Biochemist: What stands out on this target is a phenylalanine near the start of the chain, lying on a strand among valines and isoleucines. The protein is a putative single-stranded DNA binding protein from Caulacanthus, perhaps one domain of it. Target sequence: MNVFIVTCKIISQPRLLRYKKKPLTTVIVLLYNNKTDKPLYHVTASARGKLGAELFHLYKQGDLVIVEGTIEIKKEKIYLNSSYPKNVKTINLKIITIHPTHHILEFKT

Biochemist: The binder is a 74-residue minibinder. Starting sequence: MRVEVRRLEDGNIIIKIYPDGSNKYEEIKVDKSKGDPIDQVINILKELRKRYKVDSIFVDFDLEDLERFVEALQ

Structural biologist: That phenylalanine is Phe4. Around it the site offers greasy strand residues such as Val3, Ile5, Leu31, Ile71 and Ile73, polar loops with Asn2, Asn33 and Asn34, and charges at Glu68 and Lys89. Every structure and outcome we discuss is computed by a prediction model, not measured, so whether any design really binds is unknown. The model finds no reliable placement for the starting design.

Biochemist: Take E4M+R49N, on the binder's first strand and first helix. With no trusted pose, we can't say what Glu4 or Arg49 touches. Does predicted binding get worse or better?

Structural biologist: Better, most likely. Met4 now lies against the target's Phe107, and Asn49 hydrogen-bonds to Asn2. A greasy side chain plausibly suits Phe107 better than an acid does, but the two changes aren't separated. Both carry forward in the current lead.

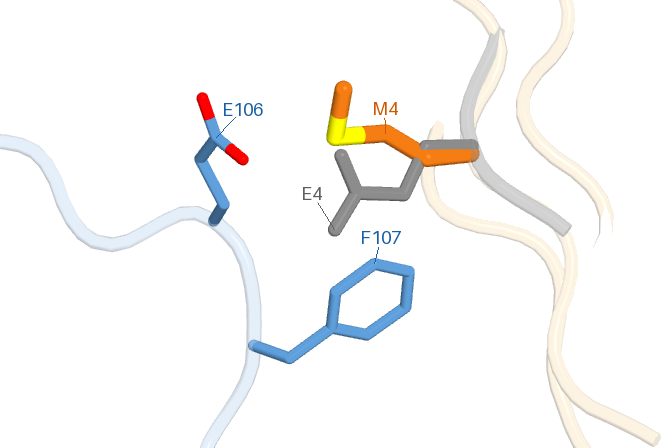
Close-up of E4M, with the old side chain gray, the new one orange and the target's Glu106 and Phe107 blue. Here and below, any dashes link polar atoms that lie close in one sampled model; the discussion ignores those that don't recur across predictions.

Biochemist: Next, K24G+S56R. The binder's Lys24 is in a loop with no steady target contact; Ser56, on strand 4, packs against Val3 and Ile5. Gain, loss or neutral for predicted binding?

Structural biologist: Loss, and a large one. The model no longer places the binder with confidence, so there are no new contacts to read. A likely reason is that Arg56 brings bulk and charge to a spot where a small serine sat against greasy residues. The current lead stays.

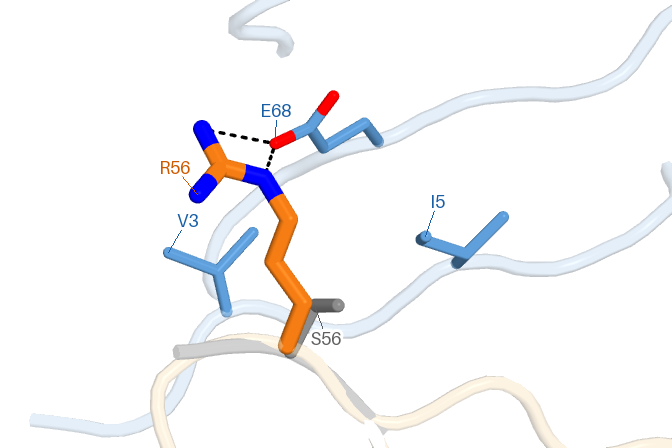
Close-up of S56R with the target's Val3, Ile5 and Glu68.

Biochemist: D55K reverses a charge in the loop before strand 4, where Asp55 only grazes the target's Val3. What's the predicted effect on binding?

Structural biologist: Negative. Lys55 still only grazes Val3, but Asn49 loses its hydrogen bond to Asn2. That loss may contribute; the contacts at position 55 itself don't explain the result. The change is dropped.

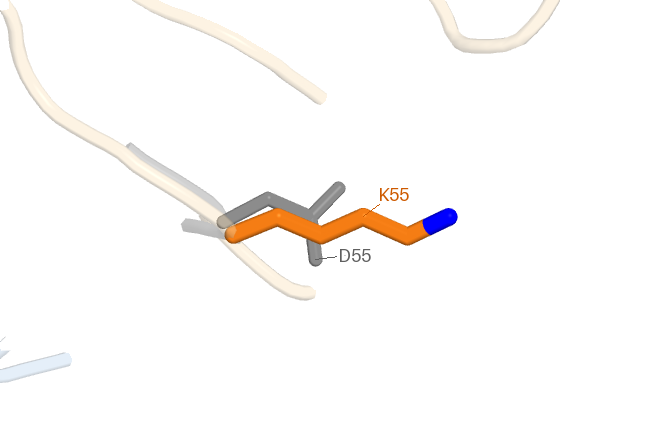
Close-up of D55K; no target residue is close enough to be drawn.

Biochemist: Now F58Q, on strand 4. Phe58 packs on the target's Ile5 and Phe107. Is the variant predicted to bind worse or better?

Structural biologist: Better, most likely. Gln58 keeps Ile5 and gives up Phe107, while the backbone of Leu63 gains a hydrogen bond to Asn34. My inference is that this position doesn't need a large aromatic ring. Gln58 joins the current lead.

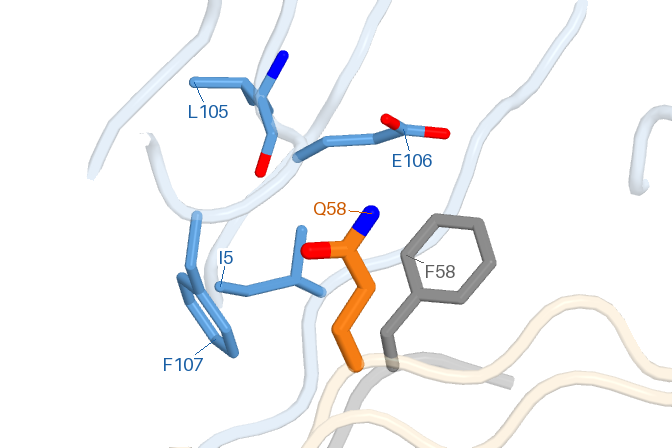
Close-up of F58Q with the target's Ile5, Leu105, Glu106 and Phe107.

Biochemist: With Gln58 in place, K24G+S56R can be asked again. Lys24 still has no steady contact, and Ser56 packs on Ile5. How would you label it: gain, loss or neutral?

Structural biologist: Loss, again a large one by prediction. Arg56 shifts to Val3. The backbones of Val54 and Asp55 gain hydrogen bonds to Asn2 and Val3, but those from Asn49, Asp60 and Leu63 to the asparagines Asn2, Asn33 and Asn34 disappear. Arginine's size and charge again look like a poor match here, though Gly24 comes with it. The lead is unchanged.

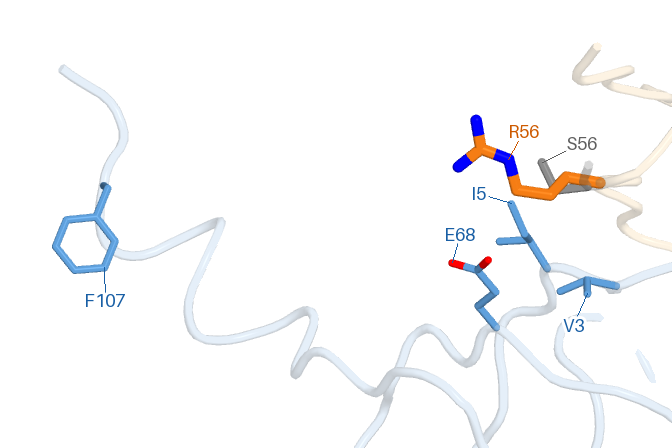
Close-up of S56R with the target's Val3, Ile5, Glu68 and Phe107.

Biochemist: Y18F+S56R pairs the same arginine with a different change. Tyr18, on strand 2, has no steady target contact, and Ser56 packs on Ile5. The predicted effect?

Structural biologist: Negative, strongly so. Arg56 packs on Val3 and even forms a salt bridge with Glu68. Yet Asn49 and the backbone of Leu63 lose their hydrogen bonds, and Leu66 leaves Leu31. One good charge pair apparently doesn't repay the disruption. Neither change is kept.

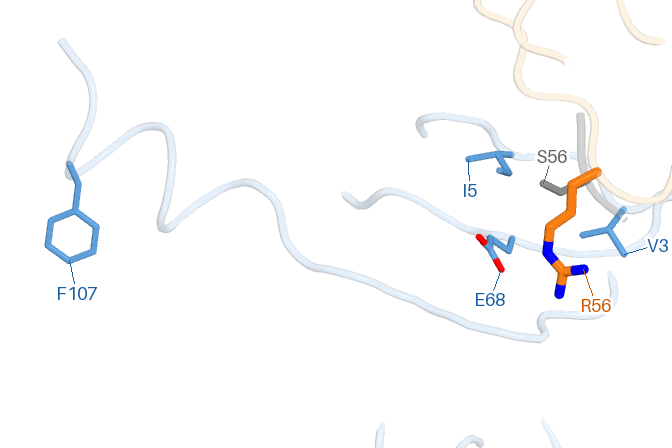
Close-up of S56R with the target's Val3, Ile5, Glu68 and Phe107.

Biochemist: Y18F+F61I+E67I+F69L, then. Tyr18 is still free of the target. Phe61, in a loop, grazes Leu31 and Asn33, and Phe69, on helix 2, grazes Phe4. Glu67, also on helix 2, hydrogen-bonds to Tyr41, packs on Ile73 and Lys89, and pairs its charge with Lys89. Does predicted binding get worse or better?

Structural biologist: Better, most likely. Ile67 packs on Tyr41, Ile73 and Ile91, and Glu71 takes over the salt bridge to Lys89. Positions 18, 61 and 69 touch the target much as before. A greasy side chain at 67 plausibly suits those neighbors, but credit can't be assigned within the group. All four changes enter the current lead.

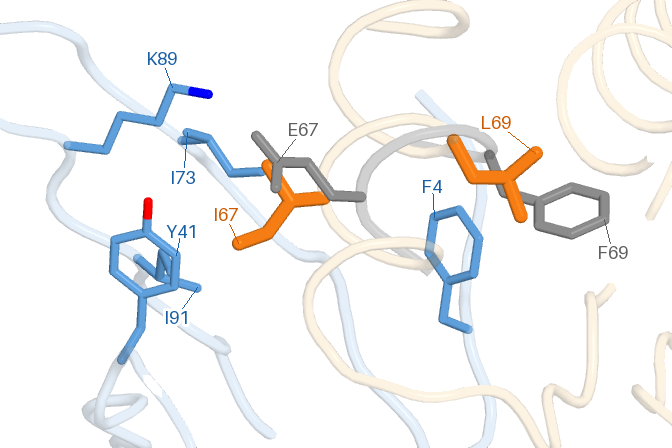
Close-up of E67I and F69L with the target's Phe4, Tyr41, Ile73, Lys89 and Ile91.

Biochemist: L66K is a single change on helix 2, where Leu66 packs on the target's Phe4 and Ile71. Gain, loss or neutral?

Structural biologist: Loss, a large one in the predictions. Lys66 hydrogen-bonds to the backbone of Tyr32 and no longer packs on Phe4 or Ile71. Leu69 and Leu73 move onto Phe4, but evidently not enough to compensate. A charged side chain probably suits this greasy patch badly. Leu66 stays.

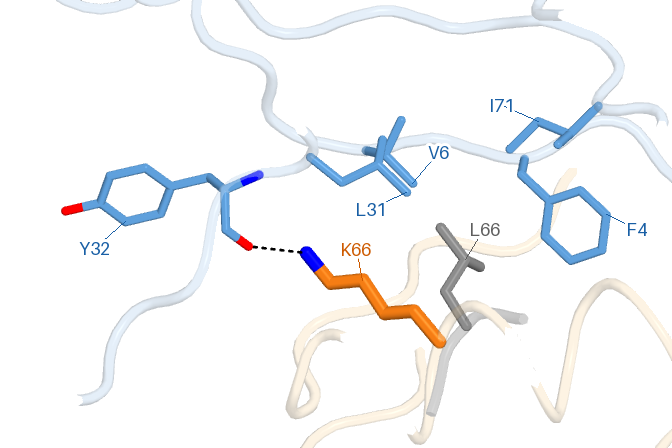
Close-up of L66K with the target's Phe4, Val6, Leu31, Tyr32 and Ile71.

Biochemist: Q58F+I61F+E64D+I67E restores three earlier residues and shortens an acid. Gln58 packs on Ile5; Ile61 grazes Leu31 and Asn33; Glu64 grazes Tyr41; Ile67 packs on Tyr41, Ile73 and Ile91. What's the predicted effect?

Structural biologist: Negative. Phe58 regains Phe107, and Glu67 regains its salt bridge with Lys89, but Glu71 loses its own. Val59 and Leu66 also come off Phe4. That fits the idea that position 67 prefers a greasy side chain, without proving it, since four changes arrive together. The lead holds.

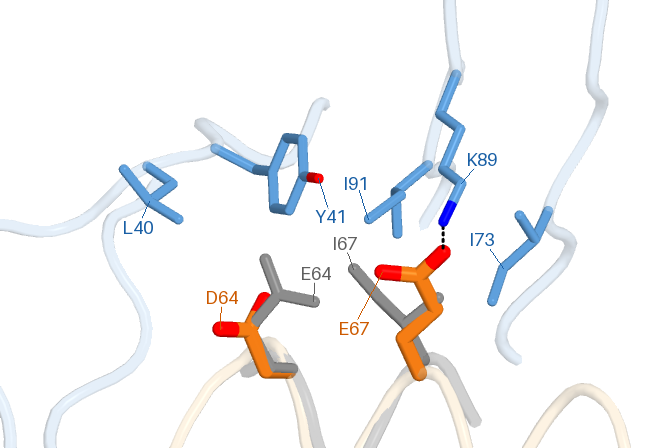
Close-up of I67E and E64D with the target's Leu40, Tyr41, Ile73, Lys89 and Ile91.

Biochemist: D62E lengthens an acid in the loop before helix 2. Asp62 only grazes Leu31, Asn33 and Asn34. Better or worse?

Structural biologist: Most likely neither. Glu62 reaches Lys35 and packs on it, but the predicted binding hardly moves. The charge is the same, and the added contact seems to count for little. Asp62 remains in the lead.

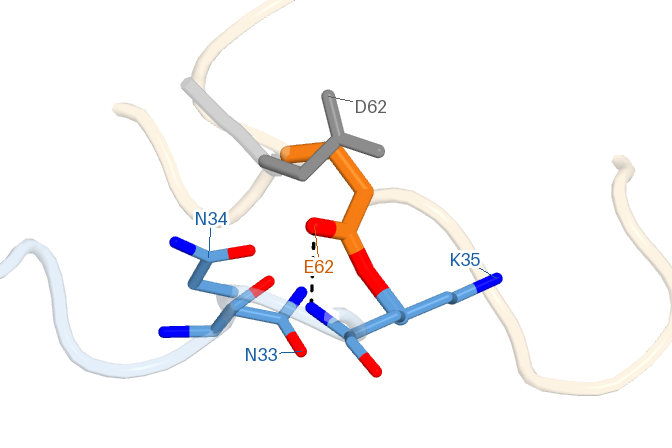
Close-up of D62E with the target's Asn33, Asn34 and Lys35.

Biochemist: E9R flips a charge in a loop where Glu9 has no steady target contact. How do you label it?

Structural biologist: Neutral, by prediction. Arg9 finds no steady contact either, which probably explains why so drastic a swap matters so little. The lead keeps Glu9.

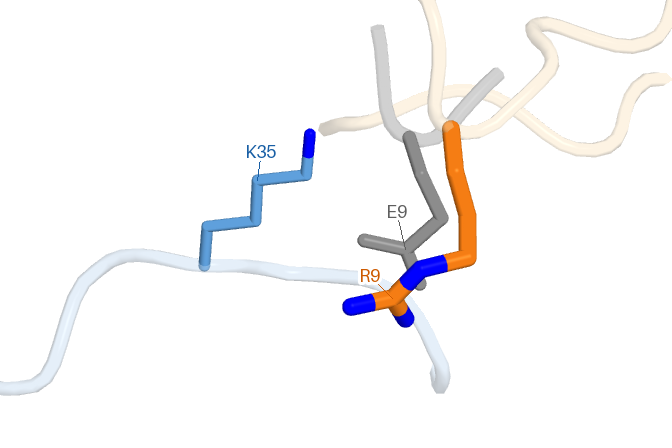
Close-up of E9R with the target's Lys35.

Biochemist: N49F+I57M+L63Q+L73V reaches several parts of the interface. Asn49 hydrogen-bonds to Asn2. Ile57 packs on Asn2 and Phe4, its backbone pairing with Val3 and Ile5. Leu63 packs on Leu31, Tyr41 and Val43, and Leu73 grazes Asn2 and Phe4. The predicted effect?

Structural biologist: Negative, and large. Phe49 and Val73 have no steady contact. Met57 keeps the backbone pairing and Phe4, but not Asn2. Gln63 loses Val43, though it hydrogen-bonds to Tyr41's backbone. Losing Asn49's polar contact and putting an amide among greasy residues may both hurt; the variant can't say which dominates. None of the four is kept.

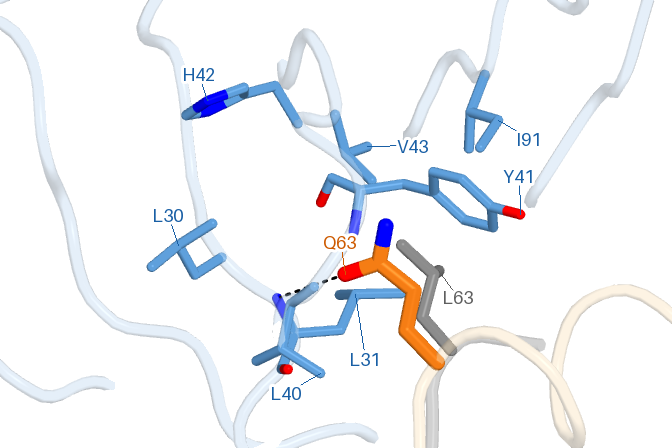
Close-up of L63Q with the target's Leu30, Leu31, Leu40, Tyr41, His42, Val43 and Ile91.

Biochemist: D55R puts a positive charge back at position 55, now in the improved lead. Asp55 still just grazes Val3. Worse or better?

Structural biologist: Neither, most likely. Arg55 grazes Val3 as well. So positive charge alone can't account for the poorer result with Lys55, which was tried in an earlier lead. Asp55 stays.

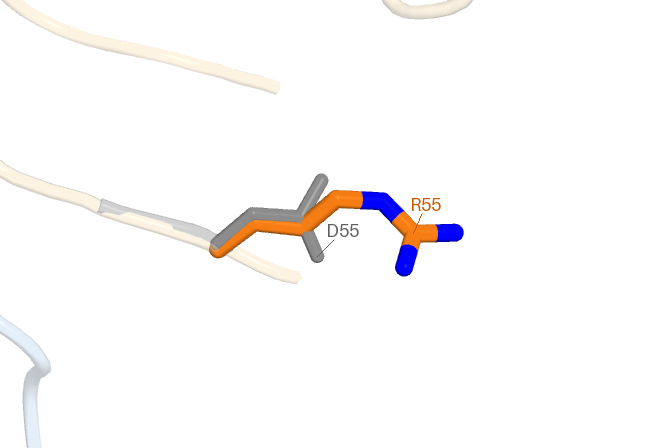
Close-up of D55R; no target residue is close enough to be drawn.

Biochemist: D55R+E64A+L66K+E71K adds three helix 2 changes to that arginine. Glu64 grazes Tyr41, Leu66 packs on Phe4 and Ile71, and Glu71 packs on Ile73 with a salt bridge to Lys89. Gain, loss or neutral?

Structural biologist: Loss, a large one, and the model can't settle on a pose. L66K alone is already predicted to be far worse, so it may be enough. Lys71 would also set like charges against each other at Lys89, but its own share is unknown. The lead stands.

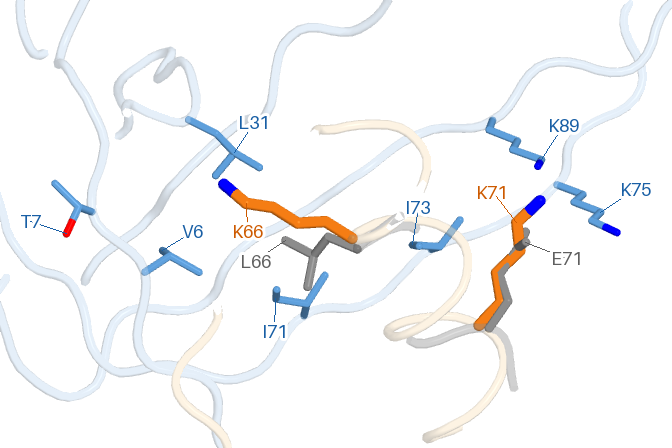
Close-up of L66K and E71K, with the variant laid onto the earlier design's pose, and the target's Val6, Thr7, Leu31, Ile71, Ile73, Lys75 and Lys89.

Biochemist: Q58E gives strand 4 a negative charge where Gln58 packs on Ile5. What does the prediction show?

Structural biologist: Neutral. Glu58 still packs on Ile5. The two side chains are similar in size, and the added charge seems to be tolerated. Gln58 is retained.

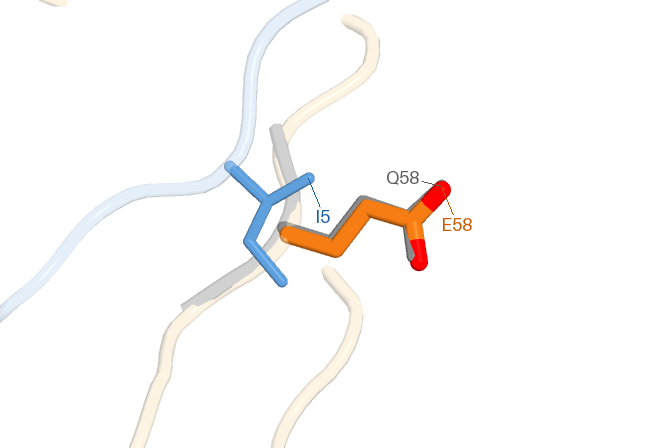
Close-up of Q58E with the target's Ile5.

Biochemist: D60L swaps an acid for a greasy side chain at the end of strand 4. Asp60 hydrogen-bonds to the target's Asn33. Does predicted binding get worse or better?

Structural biologist: Worse, most likely, and by a lot. No dependable pose emerges. Leucine's side chain cannot hydrogen-bond to Asn33, which is the likeliest reason. Asp60 stays.

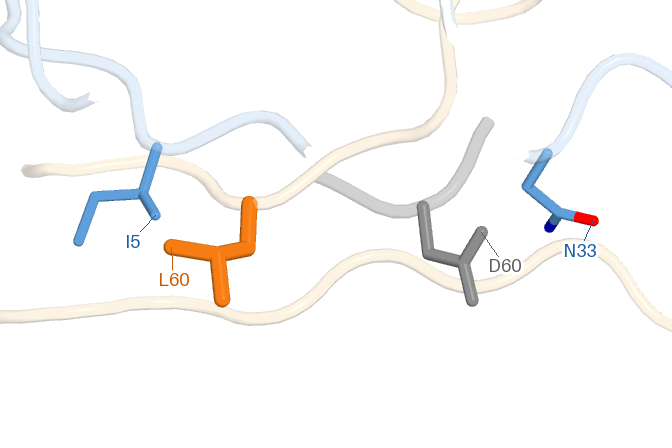
Close-up of D60L, with the variant laid onto the earlier design's pose, and the target's Ile5 and Asn33.

Biochemist: And D55Y+D60N+L66F+V70Q? Asp55 grazes Val3, Asp60 hydrogen-bonds to Asn33, Leu66 packs on Phe4 and Ile71, and Val70 packs on Phe4, Ile71 and Ile73. Gain, loss or neutral?

Structural biologist: Loss, a large one, again without a pose to trust. Gln70 would put a polar group among greasy neighbors, a plausible problem, but nothing here isolates it from the other three. The lead is unchanged.

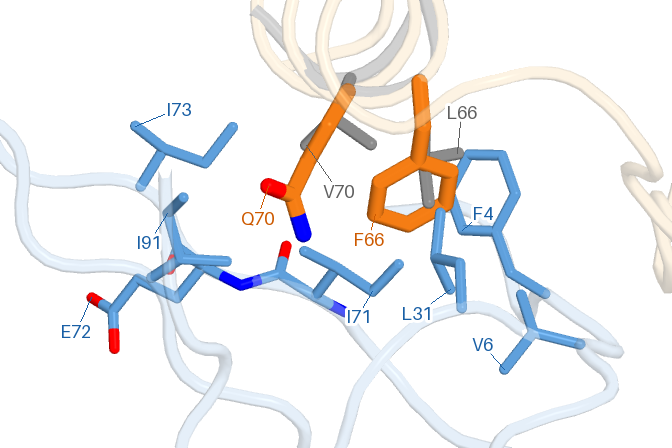
Close-up of L66F and V70Q, with the variant laid onto the earlier design's pose, and the target's Phe4, Val6, Leu31, Ile71, Glu72, Ile73 and Ile91.

Biochemist: So which design finishes best?

Structural biologist: The one carrying E4M+Y18F+R49N+F58Q+F61I+E67I+F69L. It is predicted to be far better than the start, with a confident interface. Final sequence: MRVMVRRLEDGNIIIKIFPDGSNKYEEIKVDKSKGDPIDQVINILKELNKRYKVDSIQVDIDLEDLIRLVEALQ

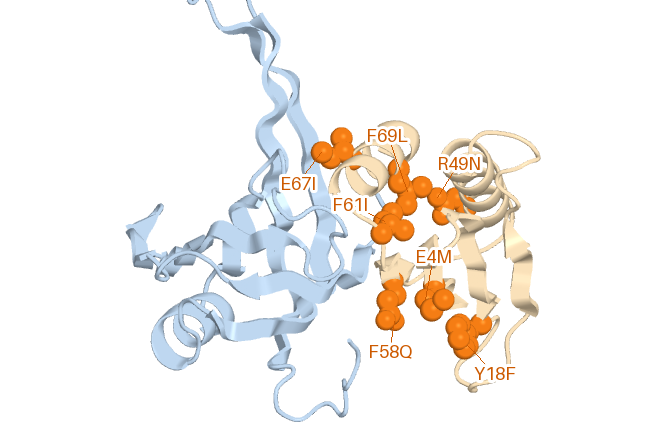
The whole final complex, target pale blue and binder pale orange, with the side chains that differ from the start as orange spheres.

Biochemist: What does this target want from a binder?

Structural biologist: The predictions favor a strand and a helix working together. On strand 4, the backbones of Ile57 and Val59 pair with the target's Val3 and Ile5, while their side chains cover Phe4. Position 56 favors something small: every variant with arginine there does far worse, though always alongside another change. Position 58 accepts glutamine or glutamate. Position 60 should keep its aspartate for Asn33; leucine alone is very costly.

On helix 2, Leu63, Leu66, Ile67 and Val70 form the greasy face over Phe4, Leu31, Tyr41, Val43, Ile71, Ile73 and Ile91. Lysine at 66 is clearly disfavored; the cases for keeping 63, 67 and 70 greasy are reasonable but rest on combined changes. Glu71 suits Lys89, and Asn49 suits Asn2, with the same caution. Positions 9 and 62 look forgiving, and 55 depends on the residue or the background. Above all, avoid placing charge in the greasy center, even when it finds a new partner.